Engineer: The target is an acetyltransferase from Clostridium: MNLRLAKEKDLNFIIEMITIVKKHMIENDNDQWDEEYPDMETLRRDIINEDLYTIIEENDCMAIIAINKDQAPEYKNVQWKLDDKSPLVVHRLAVNPKFQGKGVAKTIMSFVDEKAKEQNCKSIRLDTYSKNKVAINLYERLGYSIVGEVYFRGKELPFKCFEKIVENFVC

The starting minibinder is: VSARRLPLRIARRHARNLLRFLERGNGTIYVRNDRNVLRIFKQLLEERGYEFELEKGESRYGEYVVVRAVKRRR

This is the structural model for those sequences.
Amino acid sequence: MNLRLAKEKDLNFIIEMITIVKKHMIENDNDQWDEEYPDMETLRRDIINEDLYTIIEENDCMAIIAINKDQAPEYKNVQWKLDDKSPLVVHRLAVNPKFQGKGVAKTIMSFVDEKAKEQNCKSIRLDTYSKNKVAINLYERLGYSIVGEVYFRGKELPFKCFEKIVENFVC
Amino acid sequence: VSARRLPLRIARRHARNLLRFLERGNGTIYVRNDRNVLRIFKQLLEERGYEFELEKGESRYGEYVVVRAVKRRR
């Protein structure tokens, strides 16, 4: 299983997987994603910007993640433990339900740790919806700390903001 | 740029959390451009004795407003 940059030719396989993920999330009482987000244009922009990574084997999309330095304006309201001017930011992590329970998300997040070290980031930042219990548990097990809350996309509940300090900068 | 309008119950919850964040921080808060959230947030600021200024901004995530507030001591 190798994580690679997504290409525009991958977009249809990625959208098919995202549709399955959205359905699976709703079935598990999680409405973080909906018909409007993430949409094709969001994913296409991630691809064009070289932010989107994917695992695709024989036309089957197993997972995606977007990684960049882009922070929503609401991140400025959060009391981050580390004053990092250029953190690595994780967006839109999804694992195809067909491949869940096989350590795919953990493997992807190890790649994020490597990227943060390569780019000399002091921290990694991300958020996930309060109802996304699977993601919350994953990030806590991986050493992320909840440091705040933000509200996005008109959702009633907050998104939990997580921070991990890169080990090279832990003193 | 069009403003969103969340249901009042949700907007009130958002506005109360923004006030909490503002009071814990340096008096600066970033708010999405939602008509109900902004109206309720400004009302809360007035009730708490704040003077404030608003400045519009735009990001890839949509239009936002920076609120800079100071409390009058008297």

Analyst: All structures and outcomes here are computed predictions, not measurements, and real binding may differ.

Engineer: What happens with Y30->R + Y61->F in the binder?

Analyst: Predicted binding is weaker than at the start. In the first strand, arginine keeps tyrosine's contacts with target P73 and K76 and its backbone hydrogen bond to N77. Loop residue F61 still lies along target D70 through P73 and adds H91. These contacts don't explain the decline.

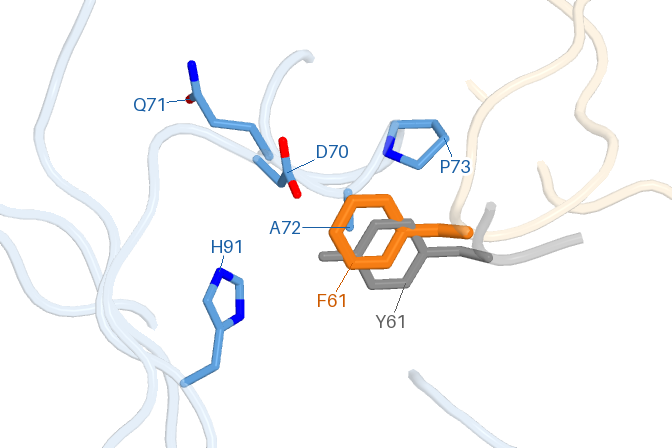
Y61->F beside target D70 through P73 and H91, with the old side chain gray, the new one orange and target residues blue. Only one of the repeated predictions is pictured each time, with dashes for its possible hydrogen bonds; the text counts only contacts that most of the models share.

Engineer: And N17->H + Y61->F?

Analyst: Predicted binding is improved, and this candidate becomes the baseline. In the first helix, position 17 trades a hydrogen bond to target Y151 for one to the E149 backbone, and its new ring rests against both residues. F61 again reaches target H91, while binder R13 gains a hydrogen bond to the target's E156 backbone. Neither mutation can take the credit alone.

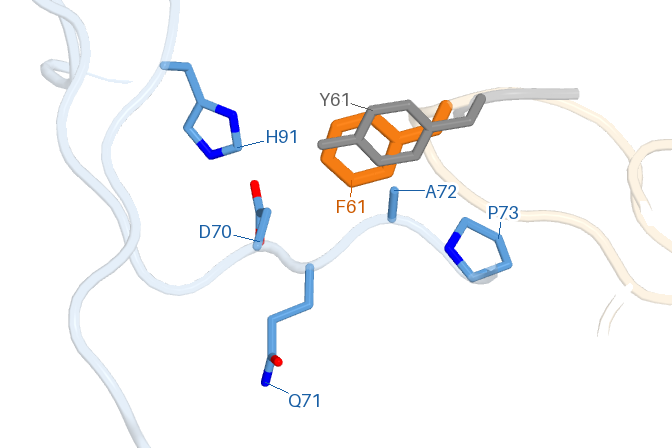
Y61->F with target D70 through P73 and H91.

Engineer: What does H14->Y do in that helix?

Analyst: It is predicted to diminish binding. Histidine touches target Y151 and G154 and hydrogen bonds to the K155 backbone, whereas tyrosine keeps only Y151. The longer side chain probably cannot place its polar group where the target loop can use it.

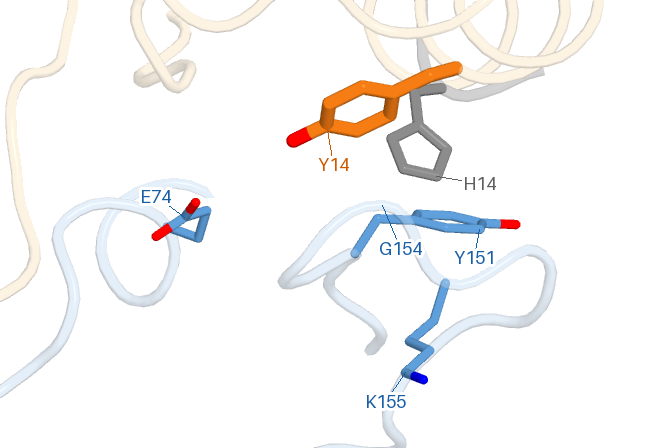
H14->Y near target Y151, G154 and K155.

Engineer: How about R60->D + F61->Y in the binder's loop?

Analyst: Predicted binding is reduced. R60 forms a salt bridge with target D70, and aspartate instead sets two negative charges side by side, a likely source of repulsion. Tyrosine retains target Q71, A72 and P73 but loses D70 and H91.

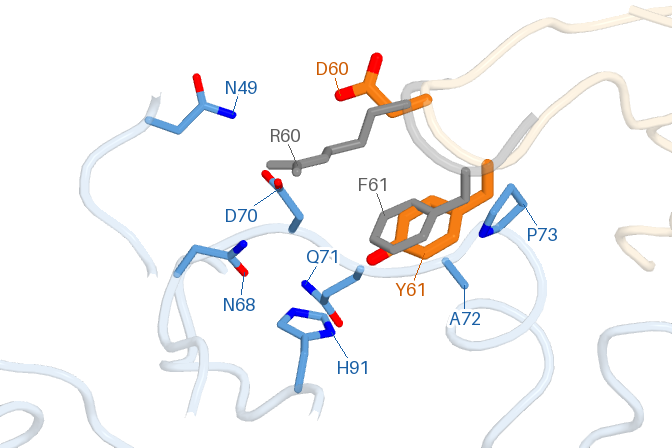
R60->D + F61->Y around target D70 through P73 and H91.

Engineer: What comes of R13->S + F61->K?

Analyst: The pair is predicted to be harmful. Helix residue R13 lies against target Y151 and holds E156 by a salt bridge and a hydrogen bond; the short serine keeps none of this. Lysine gives up the ring's packing at 61 and brings a positive charge near target R92. Either change could contribute.

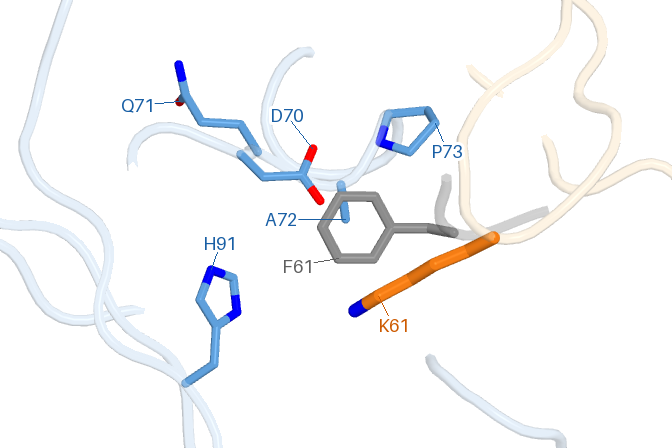
F61->K with target D70 through P73 and H91.

Engineer: And R4->E + I29->E?

Analyst: Predicted binding is much weaker. Loop residue R4 only grazes target R153 and G154, and glutamate loses that touch. In the first strand, E29 stays against target N77, as isoleucine does, and adds a hydrogen bond. The contacts don't account for so large a drop, though placing a charge at a hydrophobic position may be costly.

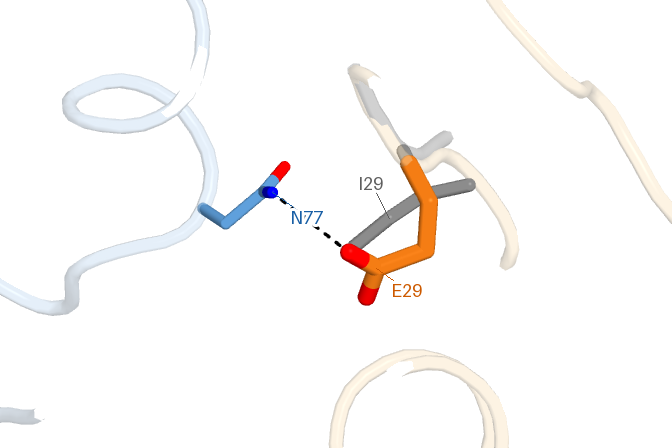
I29->E beside target N77.

Engineer: What about R13->K by itself?

Analyst: It is predicted to be harmless, with no clear gain, so the baseline keeps arginine. Lysine preserves the contact with target Y151 and the E156 salt bridge but drops the hydrogen bond to that residue's backbone. This suggests that length and positive charge matter more than that bond.

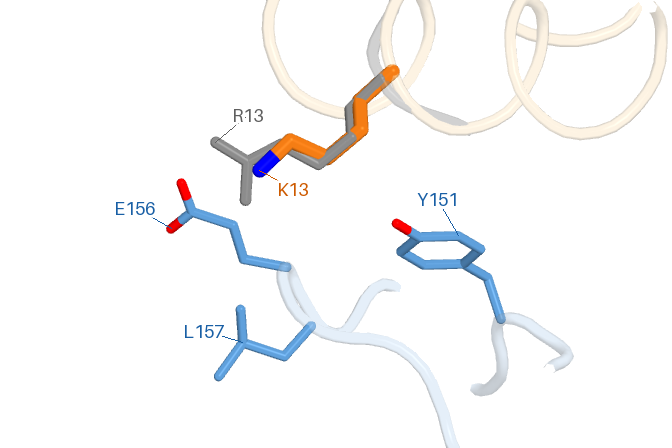
R13->K with target Y151, E156 and L157.

Engineer: How does H17->N + R32->P fare?

Analyst: Predicted binding is essentially unchanged, and the baseline stays. Asparagine hydrogen bonds to target Y151 instead of E149. In the first strand, proline gives up the salt bridge to target E74 and meets Y151 and R153. The binder also shifts, with its L6 and H14 reaching target E156 as its R13 loses contacts, so gains may offset losses.

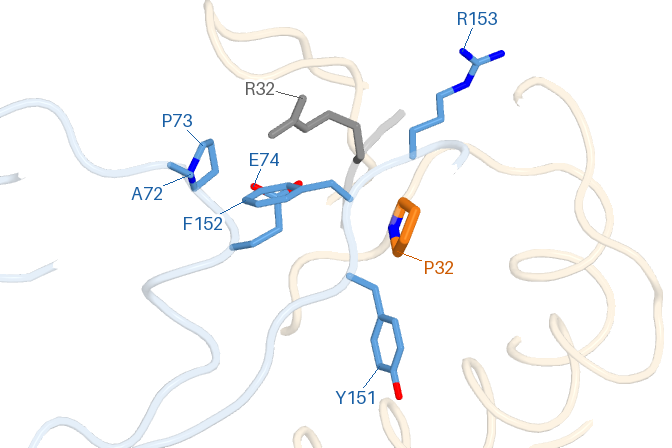
R32->P among target E74, Y151 and R153.

Engineer: Suppose the mutations are R9->Y + R32->M?

Analyst: Together they are predicted to diminish binding. Tyrosine in the helix merely brushes target E156, and methionine rests on target P73 and E74. The arginines' salt bridges to E156 and E74 both disappear, and neutral contacts seem a poor replacement.

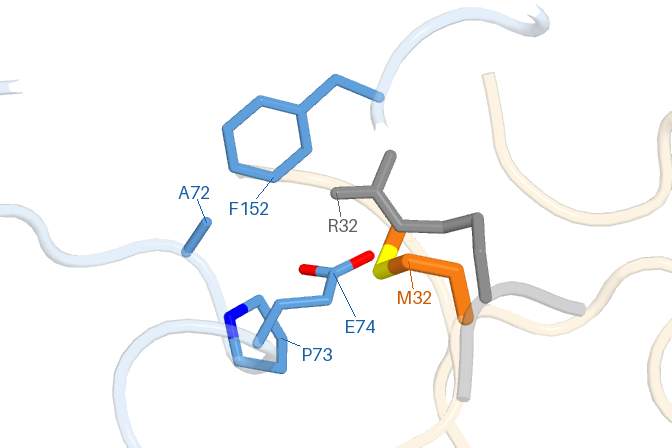
R32->M near target P73 and E74.

Engineer: And R13->D + R60->H?

Analyst: This candidate's predicted binding is weaker. Aspartate loses arginine's hold on target Y151 and E156, plausibly because it is short and shares the glutamate's charge. Histidine stays against target D70, but with a hydrogen bond in place of the salt bridge.

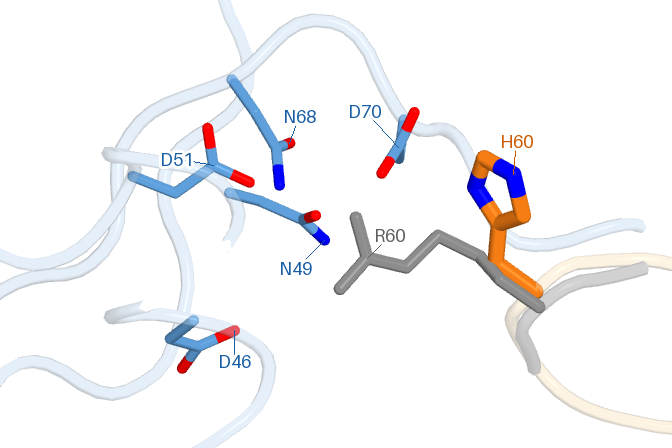
R60->H with target D70 and nearby residues.

Engineer: What do R9->E + L18->Y do in the first helix?

Analyst: Predicted binding is reduced. Glutamate cannot keep the salt bridge to target E156, and binder R13 also loses some contacts. Leucine at 18 only skims target N77, and the larger tyrosine adds just a faint touch on Y151, apparently too little to compensate.

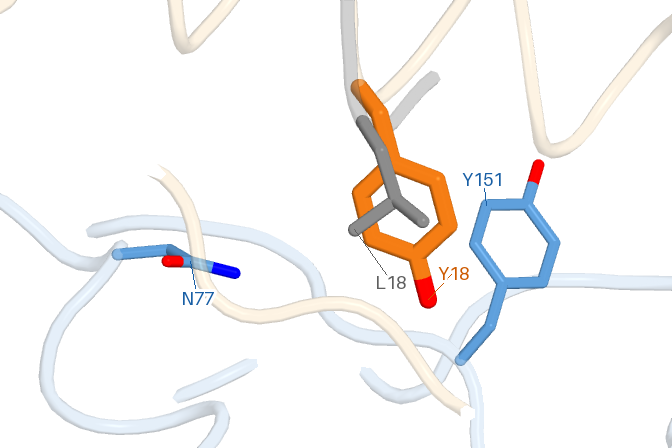
L18->Y near target N77 and Y151.

Engineer: What is the effect of F61->R alone?

Analyst: It is predicted to be harmful. Arginine forms a salt bridge with target D70, touches A72 and hydrogen bonds to H91, but loses Q71 and P73. Meanwhile, binder R60 loses its own bridge to D70. The new charge seems to compete with its neighbor while sacrificing the ring's broad packing.

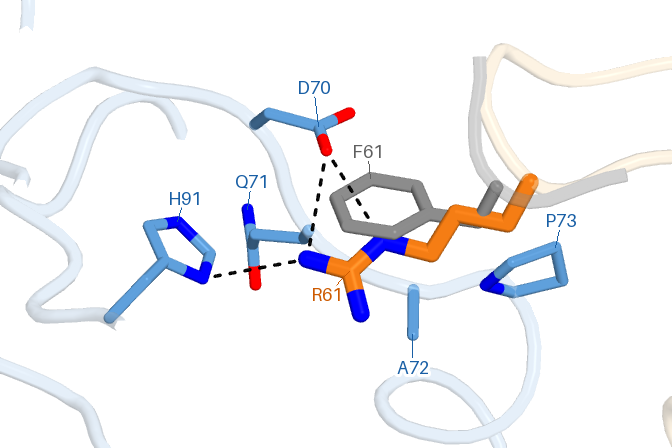
F61->R beside target D70, A72 and H91.

Engineer: How about R4->Y + Y30->K?

Analyst: Predicted binding is far weaker, and the binder can no longer be placed reliably, so there are no new contacts to interpret. In the baseline, R4 is peripheral, while Y30 engages target P73, K76 and N77. That makes position 30 the likelier cause, though the pair doesn't isolate it.

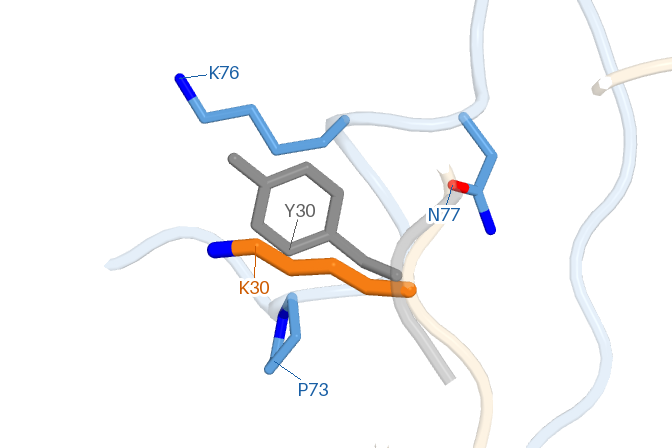
Y30->K with target P73, K76 and N77.

Engineer: And the strand mutations I29->V + Y64->S?

Analyst: They are predicted to diminish binding sharply. Valine scarcely reaches target N77, which isoleucine rests against, while serine in the third strand still touches target P73. Binder R24 loses its backbone hydrogen bond to target Q79. These modest changes don't fully explain the drop; smaller side chains might also support the binder's fold less well.

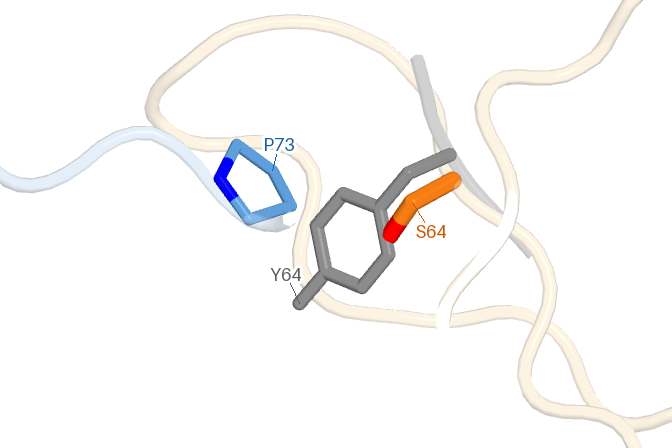
Y64->S beside target P73.

Engineer: What does F21->L do?

Analyst: Predicted binding is stronger, making this the new baseline. Phenylalanine in the first helix lies against target E149, whereas leucine leaves it and lightly touches N77. Binder R24 again loses its bond to target Q79, so that bond appears dispensable. The contacts offer no clear reason for the gain.

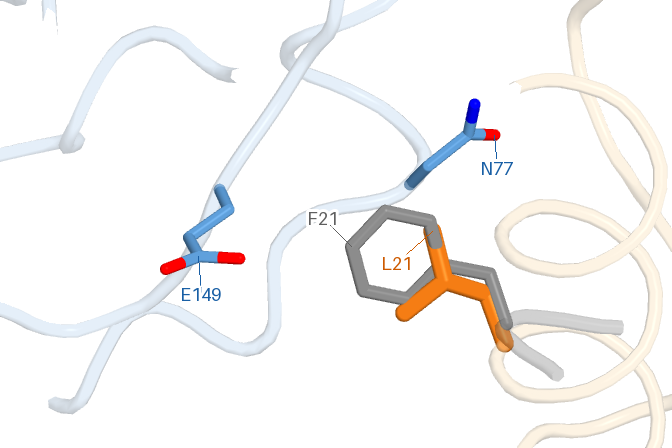
F21->L with target N77 and E149.

Engineer: From there, what about L21->F + F61->P?

Analyst: Predicted binding is greatly reduced. F21 meets target N77 and E149 but reverses a favorable mutation. Proline loses all of the ring's contacts with target D70 through P73 and H91, and binder R60 moves its packing from target D70 to P73. Proline's constrained backbone may reshape the loop.

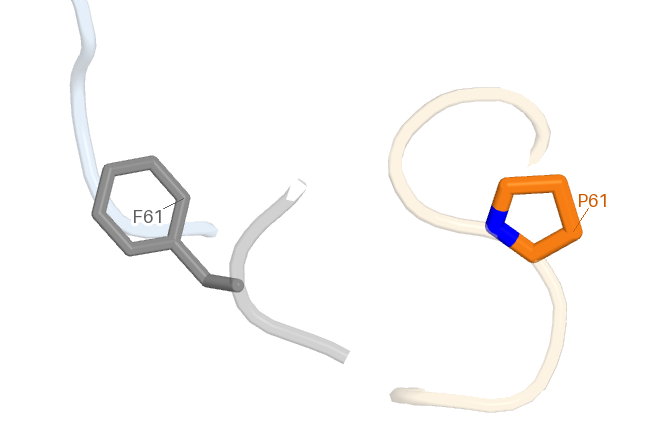
F61->P, with the old binder laid onto the new pose and no target residue close enough to draw.

Engineer: What happens with G27->T + G57->I?

Analyst: The pair is predicted to boost binding and joins the baseline. Neither position, 27 in a loop or 57 in the second strand, has a lasting target contact before or after. Elsewhere, binder N26 gains hydrogen bonds to target Q79 and the N77 backbone, and binder L21 settles against N77. Binder I29 and F61 lose target N77 and H91, respectively, and binder R32 loses its salt bridge. Replacing flexible glycines may steady a useful backbone shape, but the two effects can't be separated.

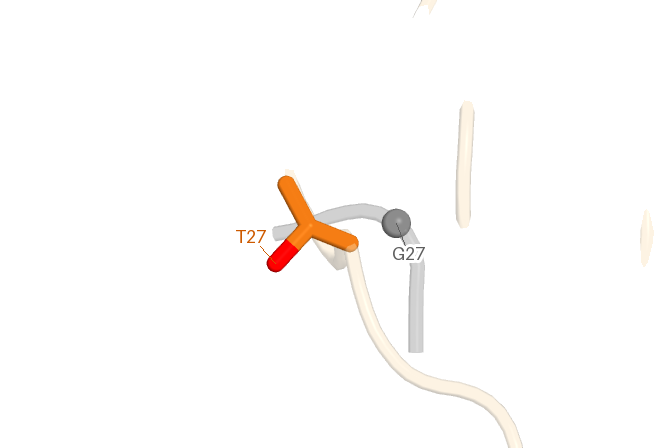
G27->T, with no target residue near enough to draw.

Engineer: And Y30->G + R32->M?

Analyst: Predicted binding is much weaker, with no dependable placement of the binder. R32 only grazes target E74 in this baseline, so it has little contact to lose. Glycine removes the ring that lies on target P73 and K76 and may loosen the strand that hydrogen bonds to N77, although the blame remains uncertain.

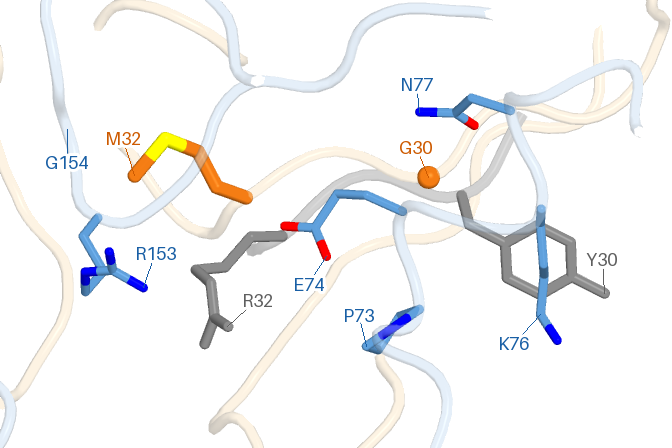
Y30->G + R32->M with target P73, E74, K76 and N77.

Engineer: Which candidate is best overall?

Analyst: The one carrying N17->H + F21->L + G27->T + G57->I + Y61->F, whose predicted binding is far stronger than the starting design's, with a confidently modelled interface. Its sequence is: VSARRLPLRIARRHARHLLRLLERGNTTIYVRNDRNVLRIFKQLLEERGYEFELEKIESRFGEYVVVRAVKRRR

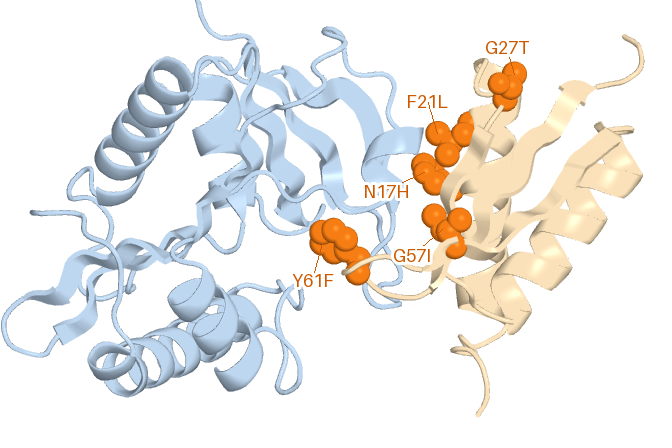
The final complex, with the target pale blue, the binder pale orange and side chains that differ from the start as orange spheres.

Engineer: What does this target want from a binder?

Analyst: The predictions favor engaging two patches. Against target E149 through E156, the binder's helix offers long, positive side chains at 9 and 13 for E156, with either arginine or lysine serving at 13. Histidines at 14 and 17 rest on target Y151 and hydrogen bond to the target backbone, the evidence being firmer for 14.

Against target D70 through Q79, they favor binder R60 pairing with D70, phenylalanine at 61 lying along the adjoining stretch, and tyrosines at 30 and 64 around target P73. Leucine is preferred to phenylalanine at 21, beside target N77, and binder N26 supplies hydrogen bonds once threonine and isoleucine replace the glycines at 27 and 57.

The predictions argue against tyrosine at 14 and arginine at 61. Judging only from paired mutations, they also disfavor acidic residues at 9, 13, 29 or 60, lysine or proline at 61, and loss of the aromatic rings at 30 or 64.